# Substitutions in a nanobody designed against glutaredoxin-like protein C5orf63 homolog

The target is glutaredoxin-like protein C5orf63 homolog.

Target sequence: MLWFQGKSLQIAKSSFGLLRNLSASNRALPVLTLFTKAPCPLCDEAKEVLQPYKDRFILQEVDITLPENSTWYERYKFDIPVFHLNGQFLMMHRVNTSKLEKQLRKLEQQVLATN

Starting nanobody, numbered sequentially along the chain: EVQLLESGGGEVQPGGSLRLSCAASGFTISTYIVSWYRQAPGKQREWVSTITEEGDILYAESVKGRFTISRDNAKNTLYLQMSSLRAEDTAVYYCAAMYVPDDDDDPGPEGSTTYWGQGTLVTVKP

The two are predicted to dock like this:
Amino acid sequence: MLWFQGKSLQIAKSSFGLLRNLSASNRALPVLTLFTKAPCPLCDEAKEVLQPYKDRFILQEVDITLPENSTWYERYKFDIPVFHLNGQFLMMHRVNTSKLEKQLRKLEQQVLATN
Amino acid sequence: EVQLLESGGGEVQPGGSLRLSCAASGFTISTYIVSWYRQAPGKQREWVSTITEEGDILYAESVKGRFTISRDNAKNTLYLQMSSLRAEDTAVYYCAAMYVPDDDDDPGPEGSTTYWGQGTLVTVKP
């Protein structure tokens, strides 16, 4: 599994395990996945709405029109933009900032409690 | 078996109103994300409105202020009240219900399913 678009993988991250253990800042950031296509004006608008939150998640974009994503295309082609948070469906069509804030706070508190 | 059955389509004059219904069987609509879509001749199907399982309501910009989505959980039925209809609202209207797994790991695109109705035709005369 690639955990993030573009794969921040095991290496340049010779401290890969260390980054996951750098809980002193408690920054095991959740991954917000944006299912998108090109062009997608609504996706662009959604990313603008997300700007105040950019430091609270890692944005992963999945282009549903790529051949390897054909099942995502069939599932979401009429609903773009669609968002998952840590792999779980969160919202579609528009960013719901109230829902996003609630889920981010929940995850952030869980990270603090486990450290 | 999961079924969605739309009704209420028909012909209407510009400025008129129609109420579409989508009767669901085989599942409880309040536990699904339920939506209306439409497809005009020669165009791709497009999203119209959604009620999430938590009750959040969303509208496409083109229908906001003119269409009202609602659901009656006791009748297991989704509705779309359409008013101030325009010629560009002419389309086949579909209801849909999407199941989304309620855990922290999404098993991928095959981990959820969207069920579609057969559609009901709305014609707004020019």

All structures and outcomes described here come from computational prediction, and none has been measured.

## 1. D103G/D105I/D106I

With D103G/D105I/D106I in place, predicted binding is much weaker than for the starting nanobody. Three CDR3 aspartates with little or no target contact give way to a glycine and two isoleucines that only graze target N86, G87 and Q88. These marginal contacts do not explain so large a loss. The starting design remains the parent sequence.

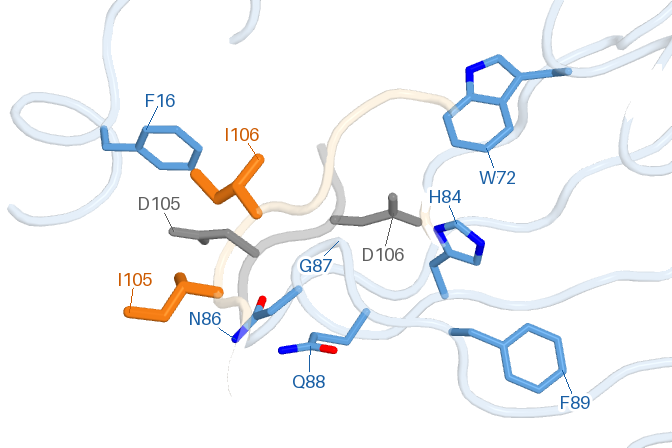
D106I and D105I near target N86, G87 and Q88, with old side chains in gray, new ones in orange and target residues in blue. In every panel, a dashed line is a polar contact in that particular model; the text goes by what most predictions agree on, which may be fewer bonds.

## 2. D103G/D105I

With D103G/D105I, the modelled complex seems more tightly bound. Binder G103 forms a backbone hydrogen bond to target Q88, which the aspartate only brushed, while I105 lightly touches target N86, G87 and Q88. The flexibility of glycine may help the loop reach this bond. Mutant 1 differs only by D106I, so that substitution is costly in this background. D103G/D105I is carried forward.

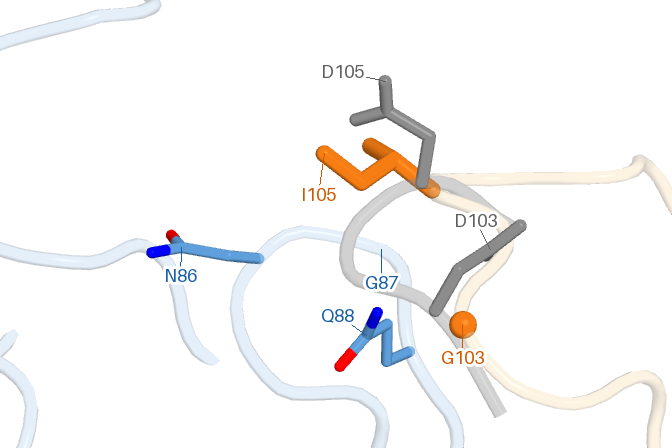
D103G and D105I beside target N86, G87 and Q88.

## 3. D56L/L58D/P109D

D56L/L58D/P109D greatly weakens predicted binding. In the parent sequence, CDR2 residue D56 hydrogen-bonds to target N96, L58 rests against target H93, and CDR3 residue P109 lies on target T71 and W72. The mutant cannot be placed reliably, so its contacts are unknown. Removing a polar partner and adding charge at two packing sites could each contribute. None of the substitutions is kept.

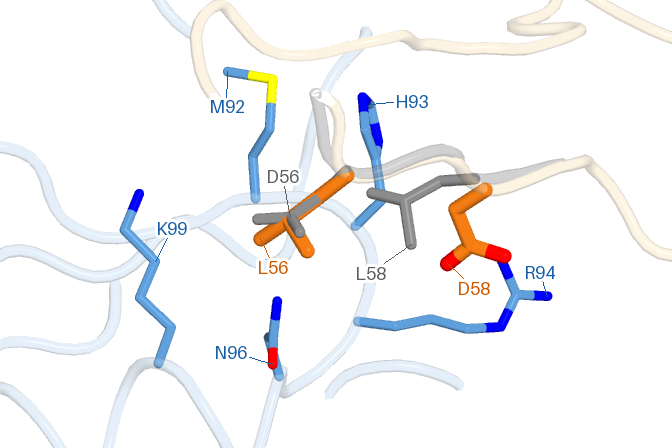
L58D and D56L, overlaid on the parent's pose, near target H93 and N96.

## 4. G103N/G108T

Predicted binding under G103N/G108T is severely impaired. Both CDR3 glycines lose a backbone hydrogen bond, G103 to target Q88 and G108 to target R75, and their replacements only skim target Q88 and W72, respectively. Binder D56 also loses its bond to target N96, and binder M98 shifts from target F89 to Y76. The added side chains may disfavor a loop shape that glycine allows. The parent sequence is unchanged.

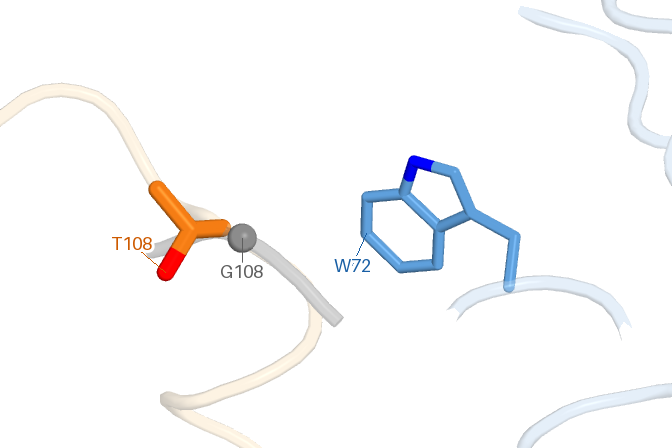
G108T next to target W72.

## 5. L58S/G108T/G111Q

With L58S/G108T/G111Q in place, computed binding is weaker than for the parent sequence. In CDR2, the small, polar serine gives up the leucine's packing against target H93. In CDR3, position 108 again loses its backbone bond to target R75, and Q111 lacks even the glycine's faint contact with that arginine. Either of the first two losses could account for the decline, and the mutant is set aside.

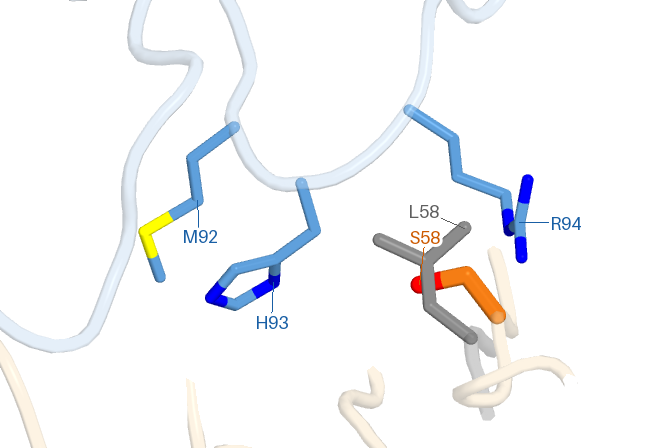
L58S beside target M92, H93 and R94.

## 6. T50Y/P109A

With T50Y/P109A, the predicted complex seems far more loosely bound. In the parent sequence, CDR2 residue T50 hydrogen-bonds to target H93, and binder P109 sits against target T71 and W72. No dependable binding mode emerges for the mutant. Tyrosine may crowd the threonine's site, and alanine lacks the ring that stiffens a proline backbone, but the effects cannot be separated. Neither substitution is retained.

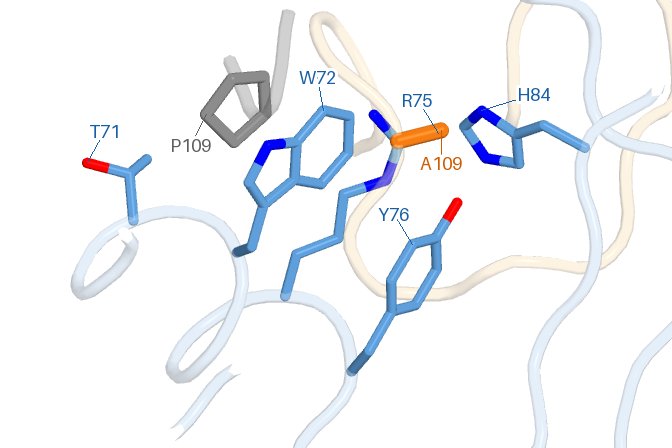
P109A, superimposed on the parent's pose, near target T71, W72 and R75.

## 7. I105L/P109L

I105L/P109L sharply weakens modelled binding. Neither CDR3 leucine keeps a stable target contact, so the light touches of binder I105 disappear along with the proline's packing on target T71 and W72. Binder G108 also loses its backbone bond to target R75. Hydrophobic character alone appears insufficient to hold this loop in place, and the parent sequence stands.

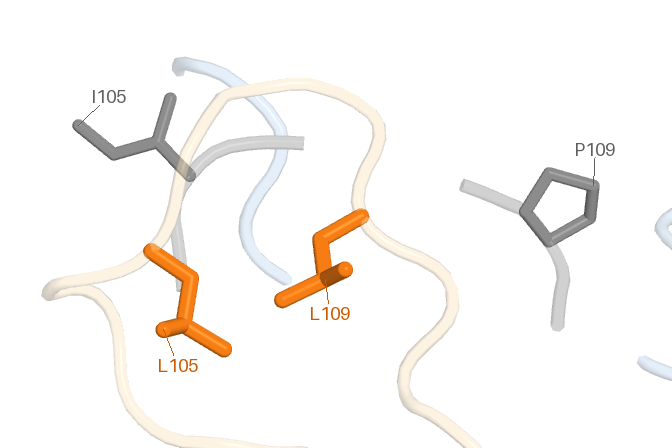
P109L and I105L, with the parent overlaid on the new pose and no target residue near enough to draw.

## 8. S112I

Predicted binding under S112I is improved. The CDR3 serine packs only against target R75, whereas isoleucine contacts both target W72 and R75 and makes a backbone hydrogen bond to the arginine. A branched nonpolar side chain plausibly suits the indole ring and the aliphatic stem of arginine. The gain comes even though binder M98 leaves target F89 and binder G108 loses its bond to target R75. S112I joins the parent sequence.

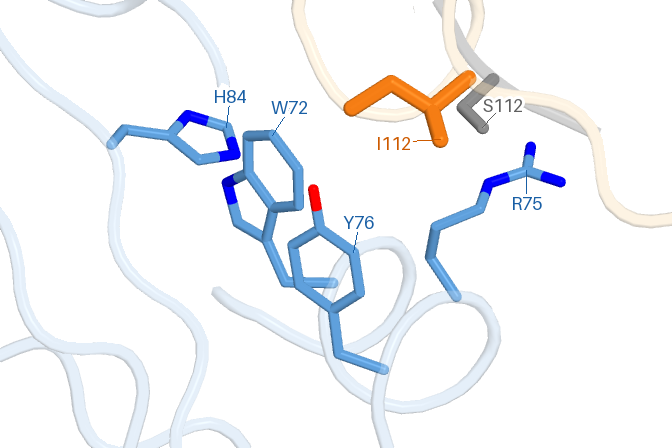
S112I among target W72, R75, Y76 and H84.

## 9. D56T/V100I/P109M

With D56T/V100I/P109M in place, binding is expected to be much weaker than for the parent sequence. The substitutions affect the CDR2 hydrogen bond to target N96, the packing of CDR3 residue V100 on target F89, and the proline, which now adds a backbone bond to target R75 to its contacts with target T71 and W72. The mutant's placement is too uncertain to show which change matters, and it is discarded.

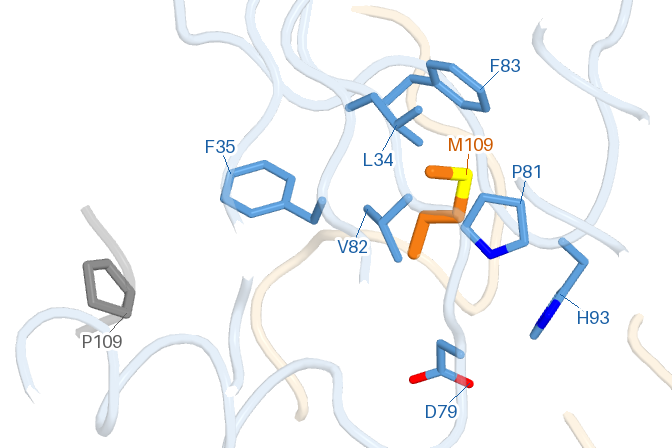
P109M, overlaid on the parent's pose, with target residues including D79, P81, V82 and F83.

## 10. D106I/G108T

With D106I/G108T, the computed complex seems more tightly bound. The local CDR3 contacts offer little explanation: position 106 still lies against target G87, and position 108 still grazes target W72. Elsewhere, binder T50 gains packing on target H93.

Both substitutions appeared earlier in unfavorable mutants, so context seems to matter. One possibility is that G108 is cheaper to replace now that its backbone bond to target R75 is already gone. Neither substitution can be credited alone, and both are carried forward.

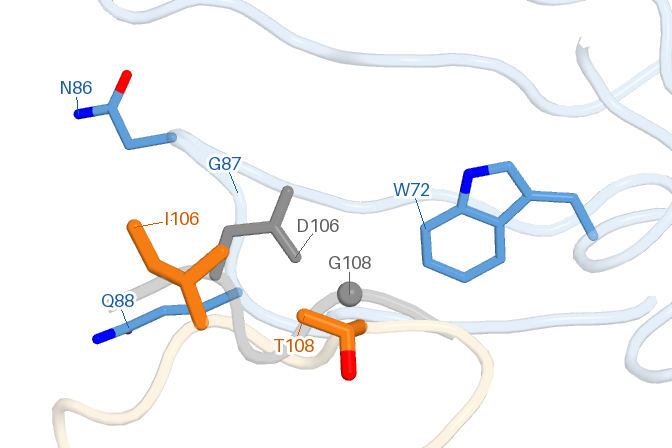
D106I and G108T near target W72, N86, G87 and Q88.

## 11. Y59S/M98G/P107L

Y59S/M98G/P107L greatly weakens predicted binding. In the parent sequence, CDR2 residue Y59 makes a backbone bond to target R94, while CDR3 residues M98 and P107 contact target M92 and H84, respectively. The mutant has no trustworthy docked structure. Removing two large side chains may leave the binding loops poorly supported, although the leucine's role is unresolved. The parent sequence is retained.

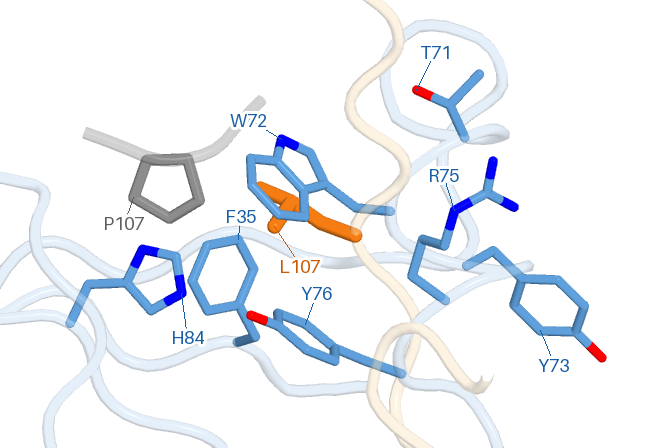
P107L, superimposed on the parent's pose, near target W72, Y76 and H84.

## 12. P109Y

Modelled binding under P109Y is severely impaired. Tyrosine keeps the contact with target W72 and the backbone bond to target R75, but no longer packs against target T71. Nearby in CDR3, I106 loses its packing on target G87, and I112 on target W72 and Y76, although M98 regains target F89. This single substitution suggests that the compact proline both fits its site and positions its neighbors. P109 stays.

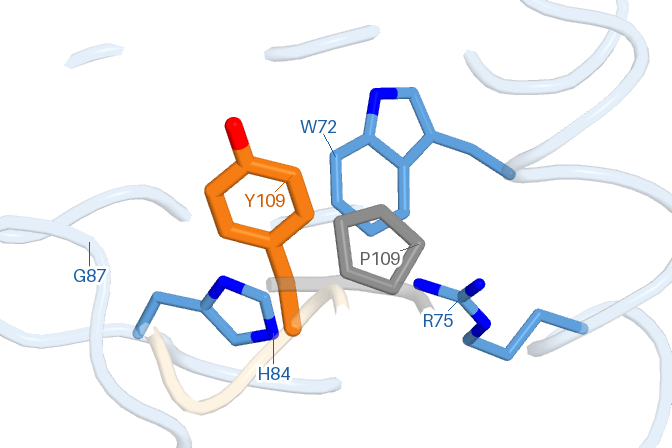
P109Y near target W72, R75, H84 and G87, with the parent overlaid on the new pose.

## 13. V34A/D102S/P107V

With V34A/D102S/P107V in place, predicted binding is stronger than for the parent sequence. Binder positions 34 in CDR1 and 102 in CDR3 have no lasting target contact before or after. At position 107, proline packs only against target H84, whereas valine also reaches target W72, Q88 and F89 and forms a backbone-to-backbone hydrogen bond with target G87.

Valine has a backbone NH that proline lacks, and its branched side chain should suit these aromatic neighbors. P107V is thus the likeliest contributor, though it is not tested alone. Binder M98 loses its packing on target M92, I112 its packing on target W72, and G103 its bond to target Q88. All three substitutions are carried forward.

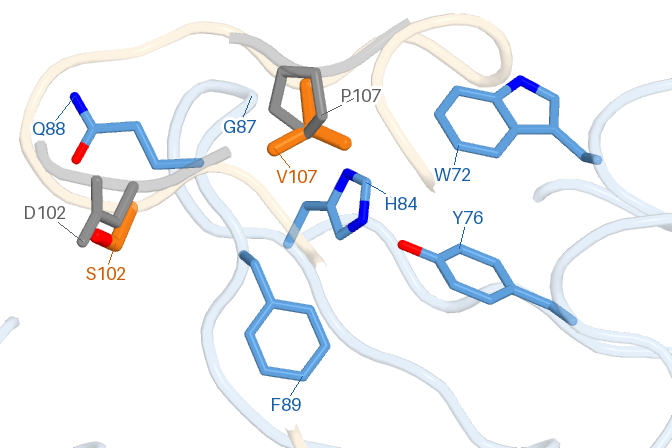
P107V and D102S with target W72, H84, G87, Q88 and F89.

## 14. I112W

With I112W, the modelled complex seems far more loosely bound. Like isoleucine, the CDR3 tryptophan contacts target R75 and Y76 and keeps the backbone bond to the arginine, so its own contacts do not explain the result. Binder M98 moves from target Y76 to M92, and binder I33 loses target M92. The bulky ring may disturb the wider fit. The parent sequence keeps I112.

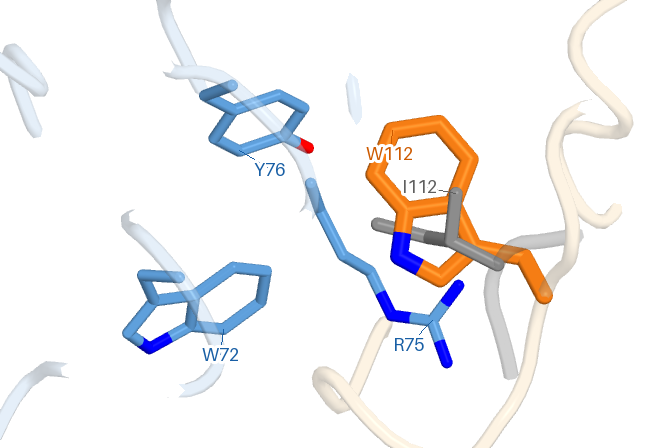
I112W beside target W72, R75 and Y76.

## 15. E54Q/D104L/V107Q

E54Q/D104L/V107Q weakens computed binding. Neutralizing CDR2 residue E54 removes its salt bridge with target K99, while CDR3 position 104 only brushes target Q88 in either form. Binder Q107 keeps the backbone bond to target G87 and the contact with target H84, but gives up target W72, Q88 and F89. Binder I106 also loses its packing on target G87, although M98 regains target M92. The lost charge pair and reduced nonpolar packing are both plausible causes, and the mutant is not adopted.

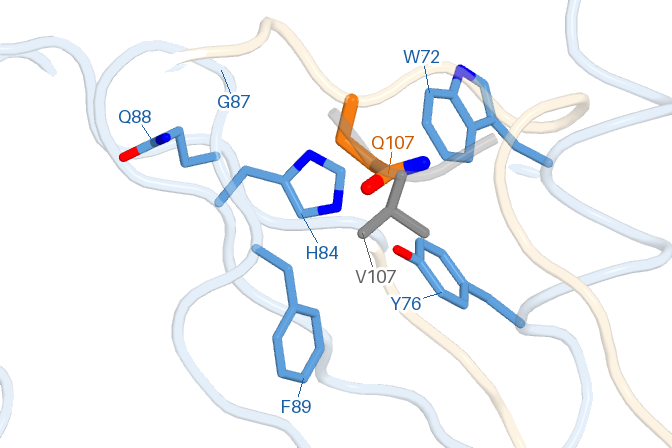
V107Q among target W72, H84, G87, Q88 and F89.

## Final design and target preferences

The best design overall is mutant 13, which carries V34A/D102S/D103G/D105I/D106I/P107V/G108T/S112I. It is predicted to bind much more strongly than the starting nanobody, and its interface is modelled with confidence.

Final sequence: EVQLLESGGGEVQPGGSLRLSCAASGFTISTYIASWYRQAPGKQREWVSTITEEGDILYAESVKGRFTISRDNAKNTLYLQMSSLRAEDTAVYYCAAMYVPSGDIIVTPEGITTYWGQGTLVTVKP

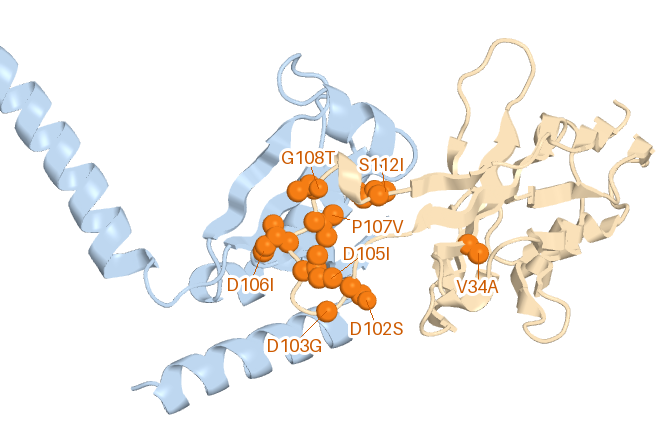
The final complex, with the target in pale blue, the binder in pale orange and side chains that differ from the start as orange spheres.

The predictions favor a CDR3 that lays modestly sized nonpolar side chains against the target's aromatic residues and secures them with backbone hydrogen bonds. Binder V107 contacts target W72, H84, Q88 and F89 and bonds to target G87, where binder I106 also rests. Binder P109 covers target T71 and W72, binder I112 covers target R75 and Y76, and both bond to target R75 through the backbone.

Around this core, the favored design keeps acidic E54 and D56 opposite target K99, surrounds target H93 with W47, T50 and L58, and bonds to target R94 through the Y59 backbone. Nonpolar binder residues I33, M98 and V100 together cover target Y76, F89 and M92. Framework residues Y37, R45 and W116 meet target F78, with Y37 also bonding to target D79. Support for these positions is less direct, since none is substituted alone.

The predictions argue most consistently against replacing binder P109: every mutant that does so fares much worse, although only tyrosine is tested alone. They also disfavor tryptophan at binder position 112 and, on evidence from combined substitutions, polar residues at 58 or 107 and loss of the charge at 54. Isoleucine at 106 and threonine at 108 are favored here only as a pair, in a loop that already carries I112.